The starting design is a nanobody, a single-domain antibody fragment that binds through three loops, and it faces the Ecp2 effector protein-like domain-containing protein of the fungus Parathielavia appendiculata. Every structure here is computed, and each change in binding is a prediction model's interface score for that mutant, not a measurement. Residues are numbered in sequence along each chain shown.

The target is: MRRLDLYQPELGASPKVDDCWRLHDNIAGDGTWTVSGWVQRTLATYGTCAVGVQSGTLELFKVGNGDIRALMRDSIQKFGGAGVVGAAGRMECQVVGVGTTTVYWGIYHT
The starting nanobody is: QVQLQESGGGLVQPGGSLRLSCAASGTDEILLEMGWYRQAPGKERELVASILIFGDADYAESVEGRFTISRDNVKNTLYLQMNSLKPEDTAMYYCRDYEYGSWGQGTQVTVSS

Computed backbone of the complex, before any changes:
Amino acid sequence: MRRLDLYQPELGASPKVDDCWRLHDNIAGDGTWTVSGWVQRTLATYGTCAVGVQSGTLELFKVGNGDIRALMRDSIQKFGGAGVVGAAGRMECQVVGVGTTTVYWGIYHT
Amino acid sequence: QVQLQESGGGLVQPGGSLRLSCAASGTDEILLEMGWYRQAPGKERELVASILIFGDADYAESVEGRFTISRDNVKNTLYLQMNSLKPEDTAMYYCRDYEYGSWGQGTQVTVSS
Repeated sequence: MRRLDLYQPELGASPKVDDCWRLHDNIAGDGTWTVSGWVQRTLATYGTCAVGVQSGTLELFKVGNGDIRALMRDSIQKFGGAGVVGAAGRMECQVVGVGTTTVYWGIYHT
Repeated sequence: QVQLQESGGGLVQPGGSLRLSCAASGTDEILLEMGWYRQAPGKERELVASILIFGDADYAESVEGRFTISRDNVKNTLYLQMNSLKPEDTAMYYCRDYEYGSWGQGTQVTVSS
């Protein structure tokens, strides 16, 4: 079972909610990123806020803009009550070619 | 189903440094959130630091600025760099995985003259 876990640190380890909303809004449209899964890849940043992905596969995978906006909105709404937010979770992404892989995502401080 | 093994504890003088490691095994999945706890004799186990999968970290106030939590997702290993150690940091240090609730066996840190 996938679990969305968040903690709300008191100091600069978590990004500001306002920066994460601006990042969310900057990710416009229905585009995709094509990403290598071996290492952490930061997809976009704004101010203190970054969003990124990682998998354990050698295959390139695709991450949709709409899916990233949704996970950011859900994370901010659920966990952003103190003005900062950090979050992580899992999603299934399509590999380049055939099939899917589990992709780990996070919202974290720049 | 996740097994956690801490290492790197030992005896150190005040002001010294130690680096703890926690290797996770028994899963190919990257753990979303992990943390270090400590327990001194006669006290309750307390959170020292925790970290999300991509490095968003939180610290207990008593260790802020002295300890740094980090992780290597490729090796599935958690670290705690402990600097400026004080006698009050003497405790058994435990690694925890929040997803499955697993604990390691602990590694002893003793800060003494």

In the modelled complex, the first and second loops do most of the work, across a target surface of strands and loops. Phe54, in the second loop, is the central anchor, packing among the target's Gln40, Val53, Gln54, Tyr104, Trp105 and Tyr108. Beside it, Ile30 and Ile53 lie on the target's Tyr104. Glu29 in the first loop and Glu99 in the third each form a salt bridge with the target's Arg90. At the other edge, Leu52, Asp56, Ala57 and Asp58 meet the target around Tyr7 and Ser14. This design is the first template.

What happens with phenylalanine in place of Ile51 and proline in place of Glu99? Ile51, in the second loop, has no steady contact with the target, while Glu99 holds its salt bridge with the target's Arg90.

The mutant scores far below the template, which stays as it is. The model gives no pose it trusts, so new contacts can't be read. Proline has no charge to offer Arg90, which may be part of the loss, but the two mutations arrive together and can't be separated.

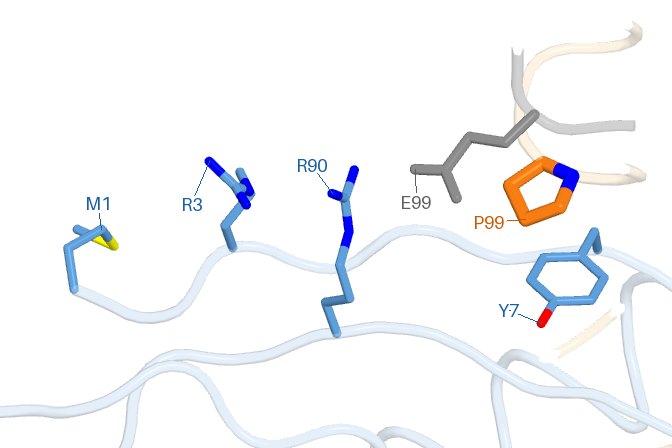
Proline in place of the binder's Glu99, near the target's Tyr7 and Arg90; the old side chain is gray, the new one orange and the target's residues blue. In every panel, a dashed line is a polar contact in that particular model; the discussion ignores those that don't recur across predictions.

Suppose isoleucine takes the place of Asp56, and leucine that of Glu99. Asp56 hydrogen-bonds through its side chain to the target's Ser14 and through its backbone to Tyr7, and Glu99 again pairs with Arg90. Does the template gain or lose?

It loses heavily: this is a much poorer predicted binder, and the template is kept. Ile56 rests on the target's Pro9 and Tyr108 without any of the old hydrogen bonds, and Leu99 only brushes Arg90. A likely reason is that two charged side chains give way to nonpolar ones that can't replace their polar contacts.

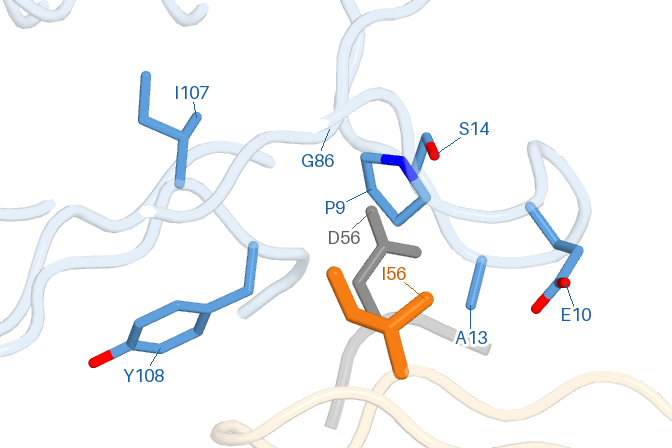
Isoleucine in place of the binder's Asp56, with the target's Pro9, Ser14 and Tyr108.

Now consider tyrosine in place of Glu33 and arginine in place of Leu52. Glu33, in the first loop, packs on the target's Tyr7 but lies close to Asp5, which has the same negative charge. Leu52 packs on the target's Tyr7, Gly86 and Ala87. How does the mutant compare?

It is superior by the score, and both mutations pass into the template. Tyr33 still packs on Tyr7, now without a charge facing Asp5, and Arg52 hydrogen-bonds to the target's Ser14. Relief of the repulsion at position 33 is a plausible contributor, though the pair doesn't show how much each mutation adds.

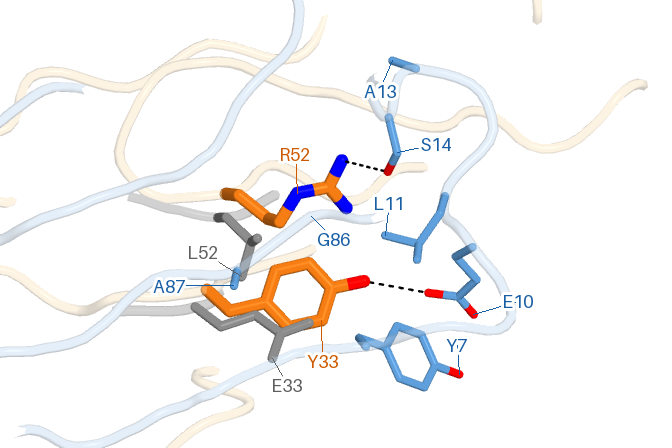
Arginine in place of the binder's Leu52 and tyrosine in place of Glu33, with the target's Tyr7, Ser14, Gly86 and Ala87.

With Arg52 in place, what do proline for Leu31 and tyrosine for Arg52 do? Leu31 makes only a glancing contact with the target's Arg90, while Arg52 has its hydrogen bond to Ser14.

The mutant is predicted to diminish binding, so the template keeps Leu31 and Arg52. Pro31 touches Arg90 as lightly as leucine did. Tyr52 swaps the bond to Ser14 for one from its side chain to the backbone of the target's Tyr7. One hydrogen bond replaces another, so the contacts alone don't account for the drop.

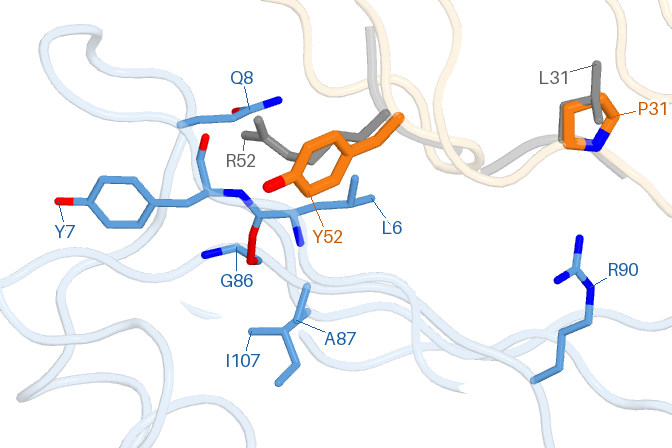
Tyrosine in place of the binder's Arg52 and proline in place of Leu31, with the target's Tyr7 and Arg90.

What if glycine replaces Glu29 and serine replaces Arg52? Glu29 packs on the target's Arg90 and forms a salt bridge with it; Arg52 still bonds to Ser14.

By the score this mutant is inferior, and the template is unchanged. The binder also settles in a different pose, where Gly29 grazes the target's Tyr108 and His109 and Ser52 packs on Tyr104. Glycine has no side chain with which to hold Arg90, which may help explain the shift, but the changed pose makes residue-by-residue comparison unsafe.

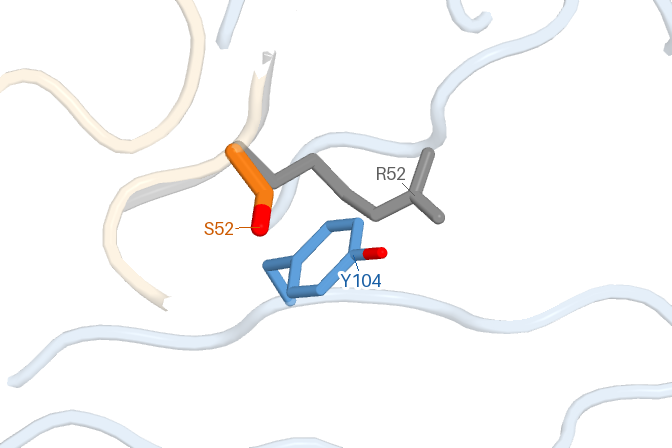
Serine in place of the binder's Arg52, with the old binder laid onto the new pose, beside the target's Tyr104.

Phe54 fills the centre of the interface, and Tyr98, in the third loop, just grazes the target's Tyr7. What follows from tyrosine in place of Phe54 and histidine in place of Tyr98?

The complex is predicted to be destabilized, and Phe54 and Tyr98 stay in the template. Tyr54 keeps all its predecessor's packing and even adds side-chain hydrogen bonds to the backbone of the target's Gln54 and Tyr104. His98 has no steady contact. The contact list looks no poorer, so it doesn't explain the result; perhaps an added polar group costs more in this packed spot than its bonds return.

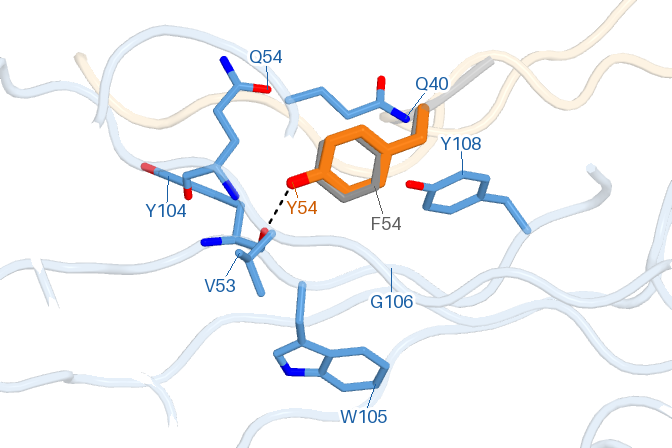
Tyrosine in place of the binder's Phe54, with the target's Gln40, Gln54, Tyr104, Trp105 and Tyr108.

Next come arginine in place of Asp56 and proline in place of Ala57. In the present template, Asp56 packs on the target's Ala13, Tyr108 and His109, with a side-chain hydrogen bond to the backbone of His109. Ala57 merely grazes Ala13. Is the exchange worthwhile?

The mutant scores above the template, and both mutations are carried forward. Yet neither Arg56 nor Pro57 has a steady contact of its own. The gains appear elsewhere: Leu32 packs on the target's Leu4, Tyr33 on Leu6 and Leu47 on Leu11, while Arg52 gives up its bond to Ser14. A small resettling onto these leucines may be what helps, but the direct contacts don't show why these two mutations would cause it.

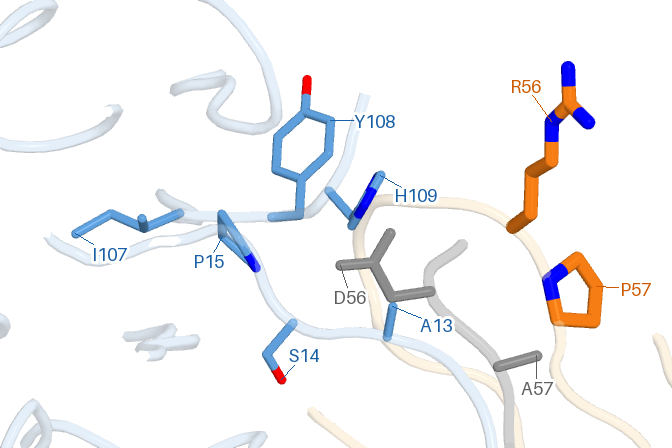
Arginine in place of the binder's Asp56 and proline in place of Ala57, near the target's Ala13, Tyr108 and His109.

How does the template respond to tryptophan in place of Ile30 and aspartate in place of Ile53? Both isoleucines pack on the target's Tyr104. Ile30 also makes backbone hydrogen bonds to Arg90 and Tyr104, and Ile53 makes one to Gln40.

The result is a poorer predicted binder, and both isoleucines remain. Trp30 keeps the old contacts and reaches the target's Gln54, Ser55 and Gly56 as well. Asp53 keeps its backbone bond but no longer packs on Tyr104, and the packing of Leu32 on Leu4 and Tyr33 on Leu6 is lost too. A small charged side chain is probably a weak substitute for isoleucine against an aromatic ring.

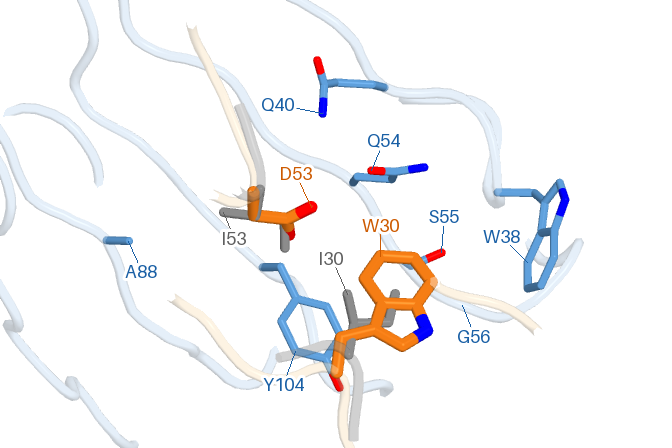
Tryptophan in place of the binder's Ile30 and aspartate in place of Ile53, with the target's Gln40, Gln54, Ser55 and Tyr104.

Tyr33 now packs on the target's Leu4 and Leu6 and hydrogen-bonds to Gln8, while Ser50, at the start of the second loop, barely meets Leu11. What do phenylalanine in place of Tyr33 and leucine in place of Ser50 bring?

This mutant is a better predicted binder, and it becomes the template. Phe33 holds the same two leucines without the bond to Gln8, and Leu50 packs on both Gln8 and Leu11. The larger, nonpolar side chain at 50 likely suits Leu11 better than serine does, although the score covers both mutations at once.

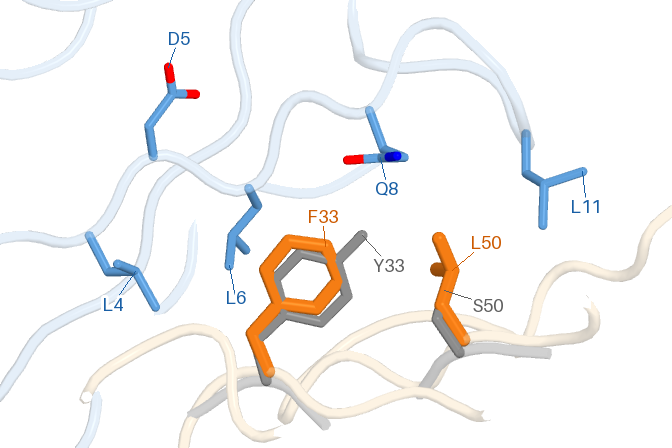
Phenylalanine in place of the binder's Tyr33 and leucine in place of Ser50, with the target's Leu4, Leu6, Gln8 and Leu11.

Could proline stand in for Phe33, with aspartate in place of Gly55? Phe33 packs on the target's Leu4 and Leu6, and Gly55 touches Tyr108 only lightly.

The mutant falls far below the template by the score, and nothing is carried forward. Neither Pro33 nor Asp55 has a steady contact. Leu32 also leaves the target's Leu4 and Ala88, and Ile30 loses its backbone bond to Arg90, though Leu31 newly packs on Tyr104. Proline is smaller than phenylalanine and has no aromatic ring, so it probably leaves the leucines poorly covered.

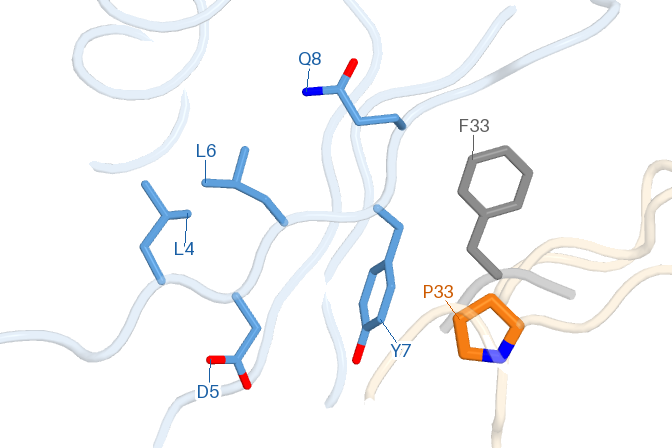
Proline in place of the binder's Phe33, near the target's Leu4, Leu6 and Gln8.

What about leucine in place of Ile30 and methionine in place of Tyr59? Ile30 packs on the target's Tyr104 and makes its two backbone hydrogen bonds, and Tyr59 only skims Leu11.

Predicted binding is essentially unchanged, and the template stays as it is. Leu30 repeats every contact of isoleucine, and Met59 skims Leu11 just as tyrosine did. Leucine and isoleucine are equal in size and both nonpolar, which fits so small an effect.

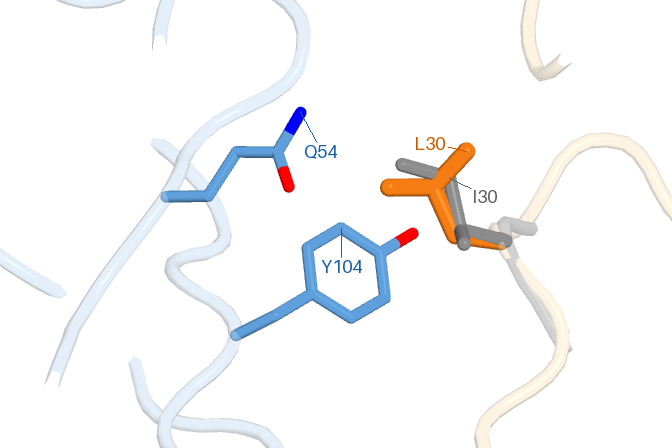
Leucine in place of the binder's Ile30, with the target's Gln54 and Tyr104.

Arg52 now packs on the target's Leu6 and hydrogen-bonds through its side chain to that residue's backbone. Asp58 packs on Leu11 and Gly12. What becomes of the complex with aspartate in place of Arg52 and leucine in place of Asp58?

It is predicted to be strongly destabilized, and the template is retained. The model settles on no trustworthy pose, so there are no new contacts to weigh. Aspartate is shorter than arginine and opposite in charge, so it may not fill the same role, but the part played by Leu58 can't be told apart.

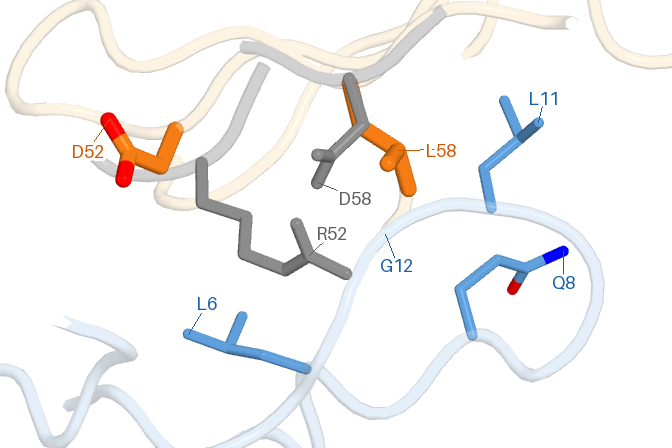
Aspartate in place of the binder's Arg52 and leucine in place of Asp58, with the mutant laid onto the earlier pose, near the target's Leu6, Leu11 and Gly12.

Let proline replace Ile30 and valine replace Ile53. Both old residues pack on the target's Tyr104 and make backbone hydrogen bonds, Ile30 to Arg90 and Tyr104, Ile53 to Gln40. Which of these contacts survive, and at what cost?

The cost is large: the mutant is far inferior by the score, and the template is untouched. Pro30 only brushes Arg90, having lost both backbone bonds and the packing on Tyr104. Val53 keeps its bond to Gln40 but packs on the target's Ala88 instead of Tyr104. Both new side chains are smaller, which may be why Tyr104 is left less covered.

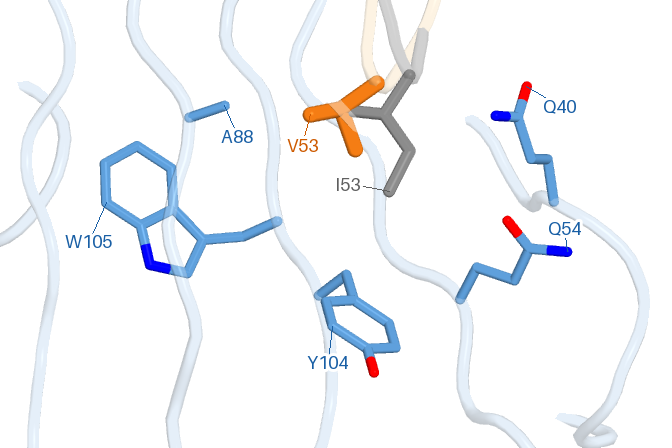
Valine in place of the binder's Ile53, with the target's Gln40, Ala88 and Tyr104.

What if histidine replaces Arg52 and phenylalanine replaces Glu99? Arg52 holds the target's Leu6 as before, while Glu99 packs on Leu4 and keeps its salt bridge with Arg90.

The mutant is a far poorer predicted binder, and both original residues stay. Again no reliable pose emerges, so the new contacts are unknown. Phenylalanine can't form a salt bridge with Arg90, a likely part of the loss, with histidine's share unresolved.

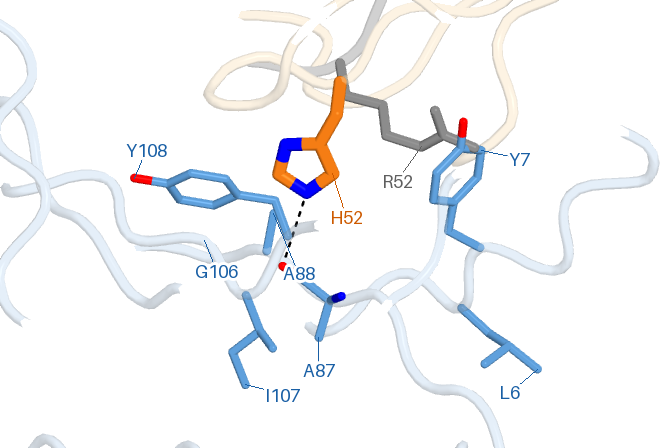
Histidine in place of the binder's Arg52, near the target's Leu6, Ala88 and Tyr108.

Consider phenylalanine in place of Glu29 together with glutamate in place of Phe33. Glu29 has its salt bridge with the target's Arg90, and Phe33 its packing on Leu4 and Leu6. Does the template tolerate the pair?

Not well: the mutant scores below it and is set aside. Phe29 packs on the target's Arg90 and Thr102 but has no salt bridge, and Glu33 barely reaches Leu6 and Tyr7. Arg56 gains a hydrogen bond to His109, while Arg52 loses its bond to the backbone of Leu6. A charged side chain is probably a poor match for the leucines that phenylalanine covered.

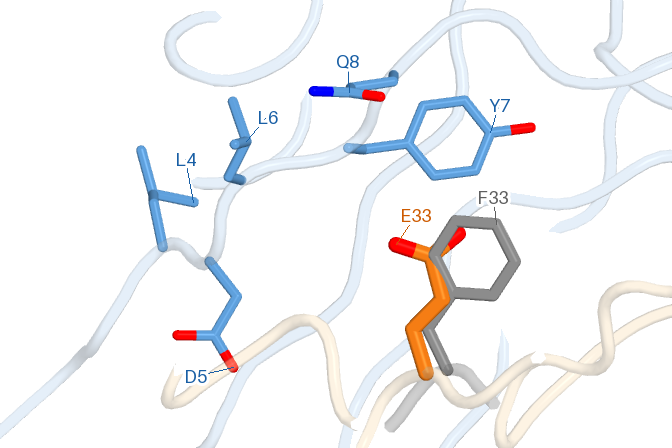
Glutamate in place of the binder's Phe33, with the target's Leu4, Asp5, Leu6 and Tyr7.

Would a larger side chain serve at position 53? Here tryptophan takes the place of Ile53, which packs on the target's Tyr104 and makes a backbone bond to Gln40, and glutamine takes the place of Tyr59, which only skims Leu11.

The mutant is predicted to diminish binding greatly, and the template stands. Trp53 keeps the backbone bond and gains packing and a hydrogen bond with the target's Gln54, but it no longer packs on Tyr104. Gln59 skims Leu11 as before. Phe33 and Leu32 also drop their packing on Leu4. Tryptophan's bulk may be too much for this spot.

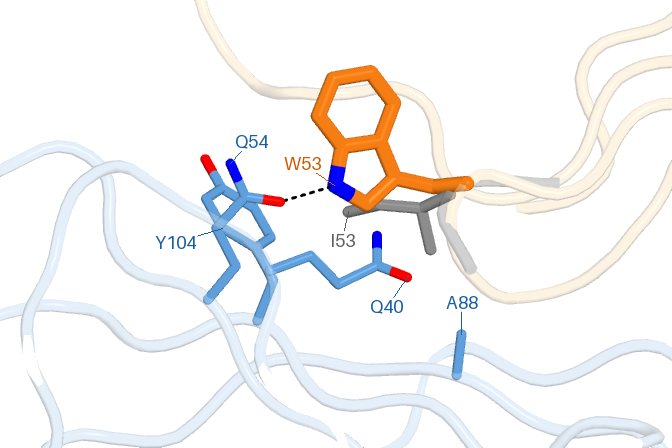
Tryptophan in place of the binder's Ile53, with the target's Gln40, Gln54 and Tyr104.

What do leucine in place of Arg52 and phenylalanine in place of Tyr98 do? Arg52 packs on the target's Leu6 and bonds to its backbone, and Tyr98 lightly touches Leu4 and Gln8.

By the score the mutant is far inferior, and Arg52 and Tyr98 remain. Leu52 packs on the target's Leu6 and Ala88 but can't make a side-chain hydrogen bond, and Phe98 has no steady contact. Leu47 also loses its packing on Gln8 and Leu11. The missing polar contact at 52 is a likely factor, though not an isolated one.

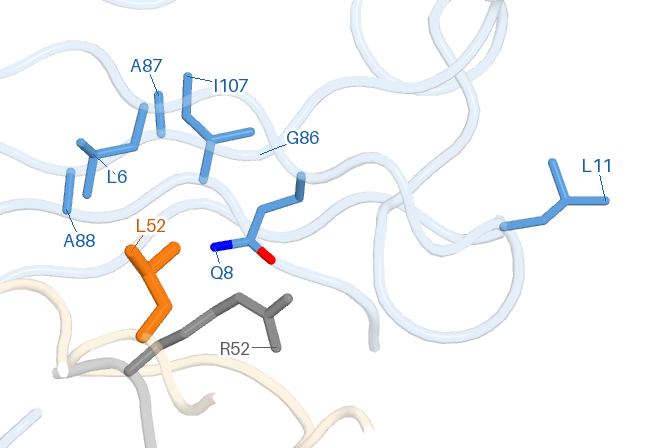
Leucine in place of the binder's Arg52, with the target's Leu6, Ala87 and Ala88.

The best design is therefore the template carrying Phe33, Leu50, Arg52, Arg56 and Pro57, and it scores far above the starting nanobody.

The final nanobody is: QVQLQESGGGLVQPGGSLRLSCAASGTDEILLFMGWYRQAPGKERELVALIRIFGRPDYAESVEGRFTISRDNVKNTLYLQMNSLKPEDTAMYYCRDYEYGSWGQGTQVTVSS

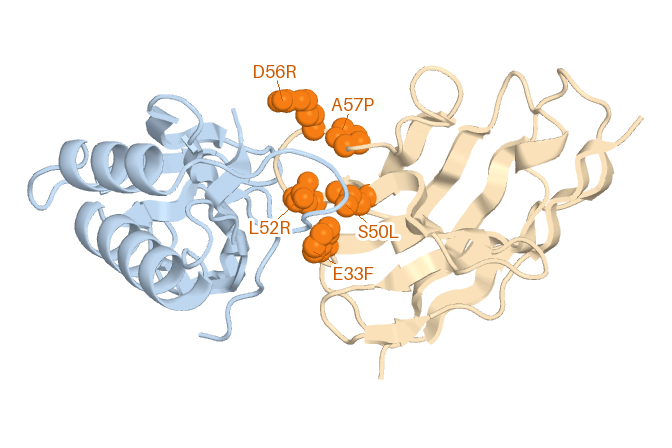
The whole final complex, with the target pale blue, the binder pale orange and the side chains that differ from the start shown as orange spheres.

What, then, does this target want from a binder? All mutations came in pairs, so each lesson is what the predictions favor, not a settled rule. The target's Arg90 asks for negative charge, supplied by Glu29 and Glu99; every mutant that removed either one scored lower. The target's Tyr104 favors a mid-sized nonpolar side chain at 30, where leucine serves about as well as isoleucine, and isoleucine at 53, where aspartate, valine and tryptophan all lost that packing. Phe54 appears best left as phenylalanine.

Around the target's Leu4, Leu6 and Leu11, the predictions favor an aromatic side chain at 33, most recently phenylalanine, and leucine at 50. Glutamate at 33 is best avoided, since it fared worse both near Asp5 and against the leucines. Position 52 favors arginine: tyrosine, serine, aspartate, histidine and leucine all scored lower, each with a different partner mutation. Arginine at 56 and proline at 57 came in together on a better mutant, for reasons the contacts leave open. Proline at 30 or 33 is a poor prospect, and so is any exchange that trades a charged contact for a merely greasy one.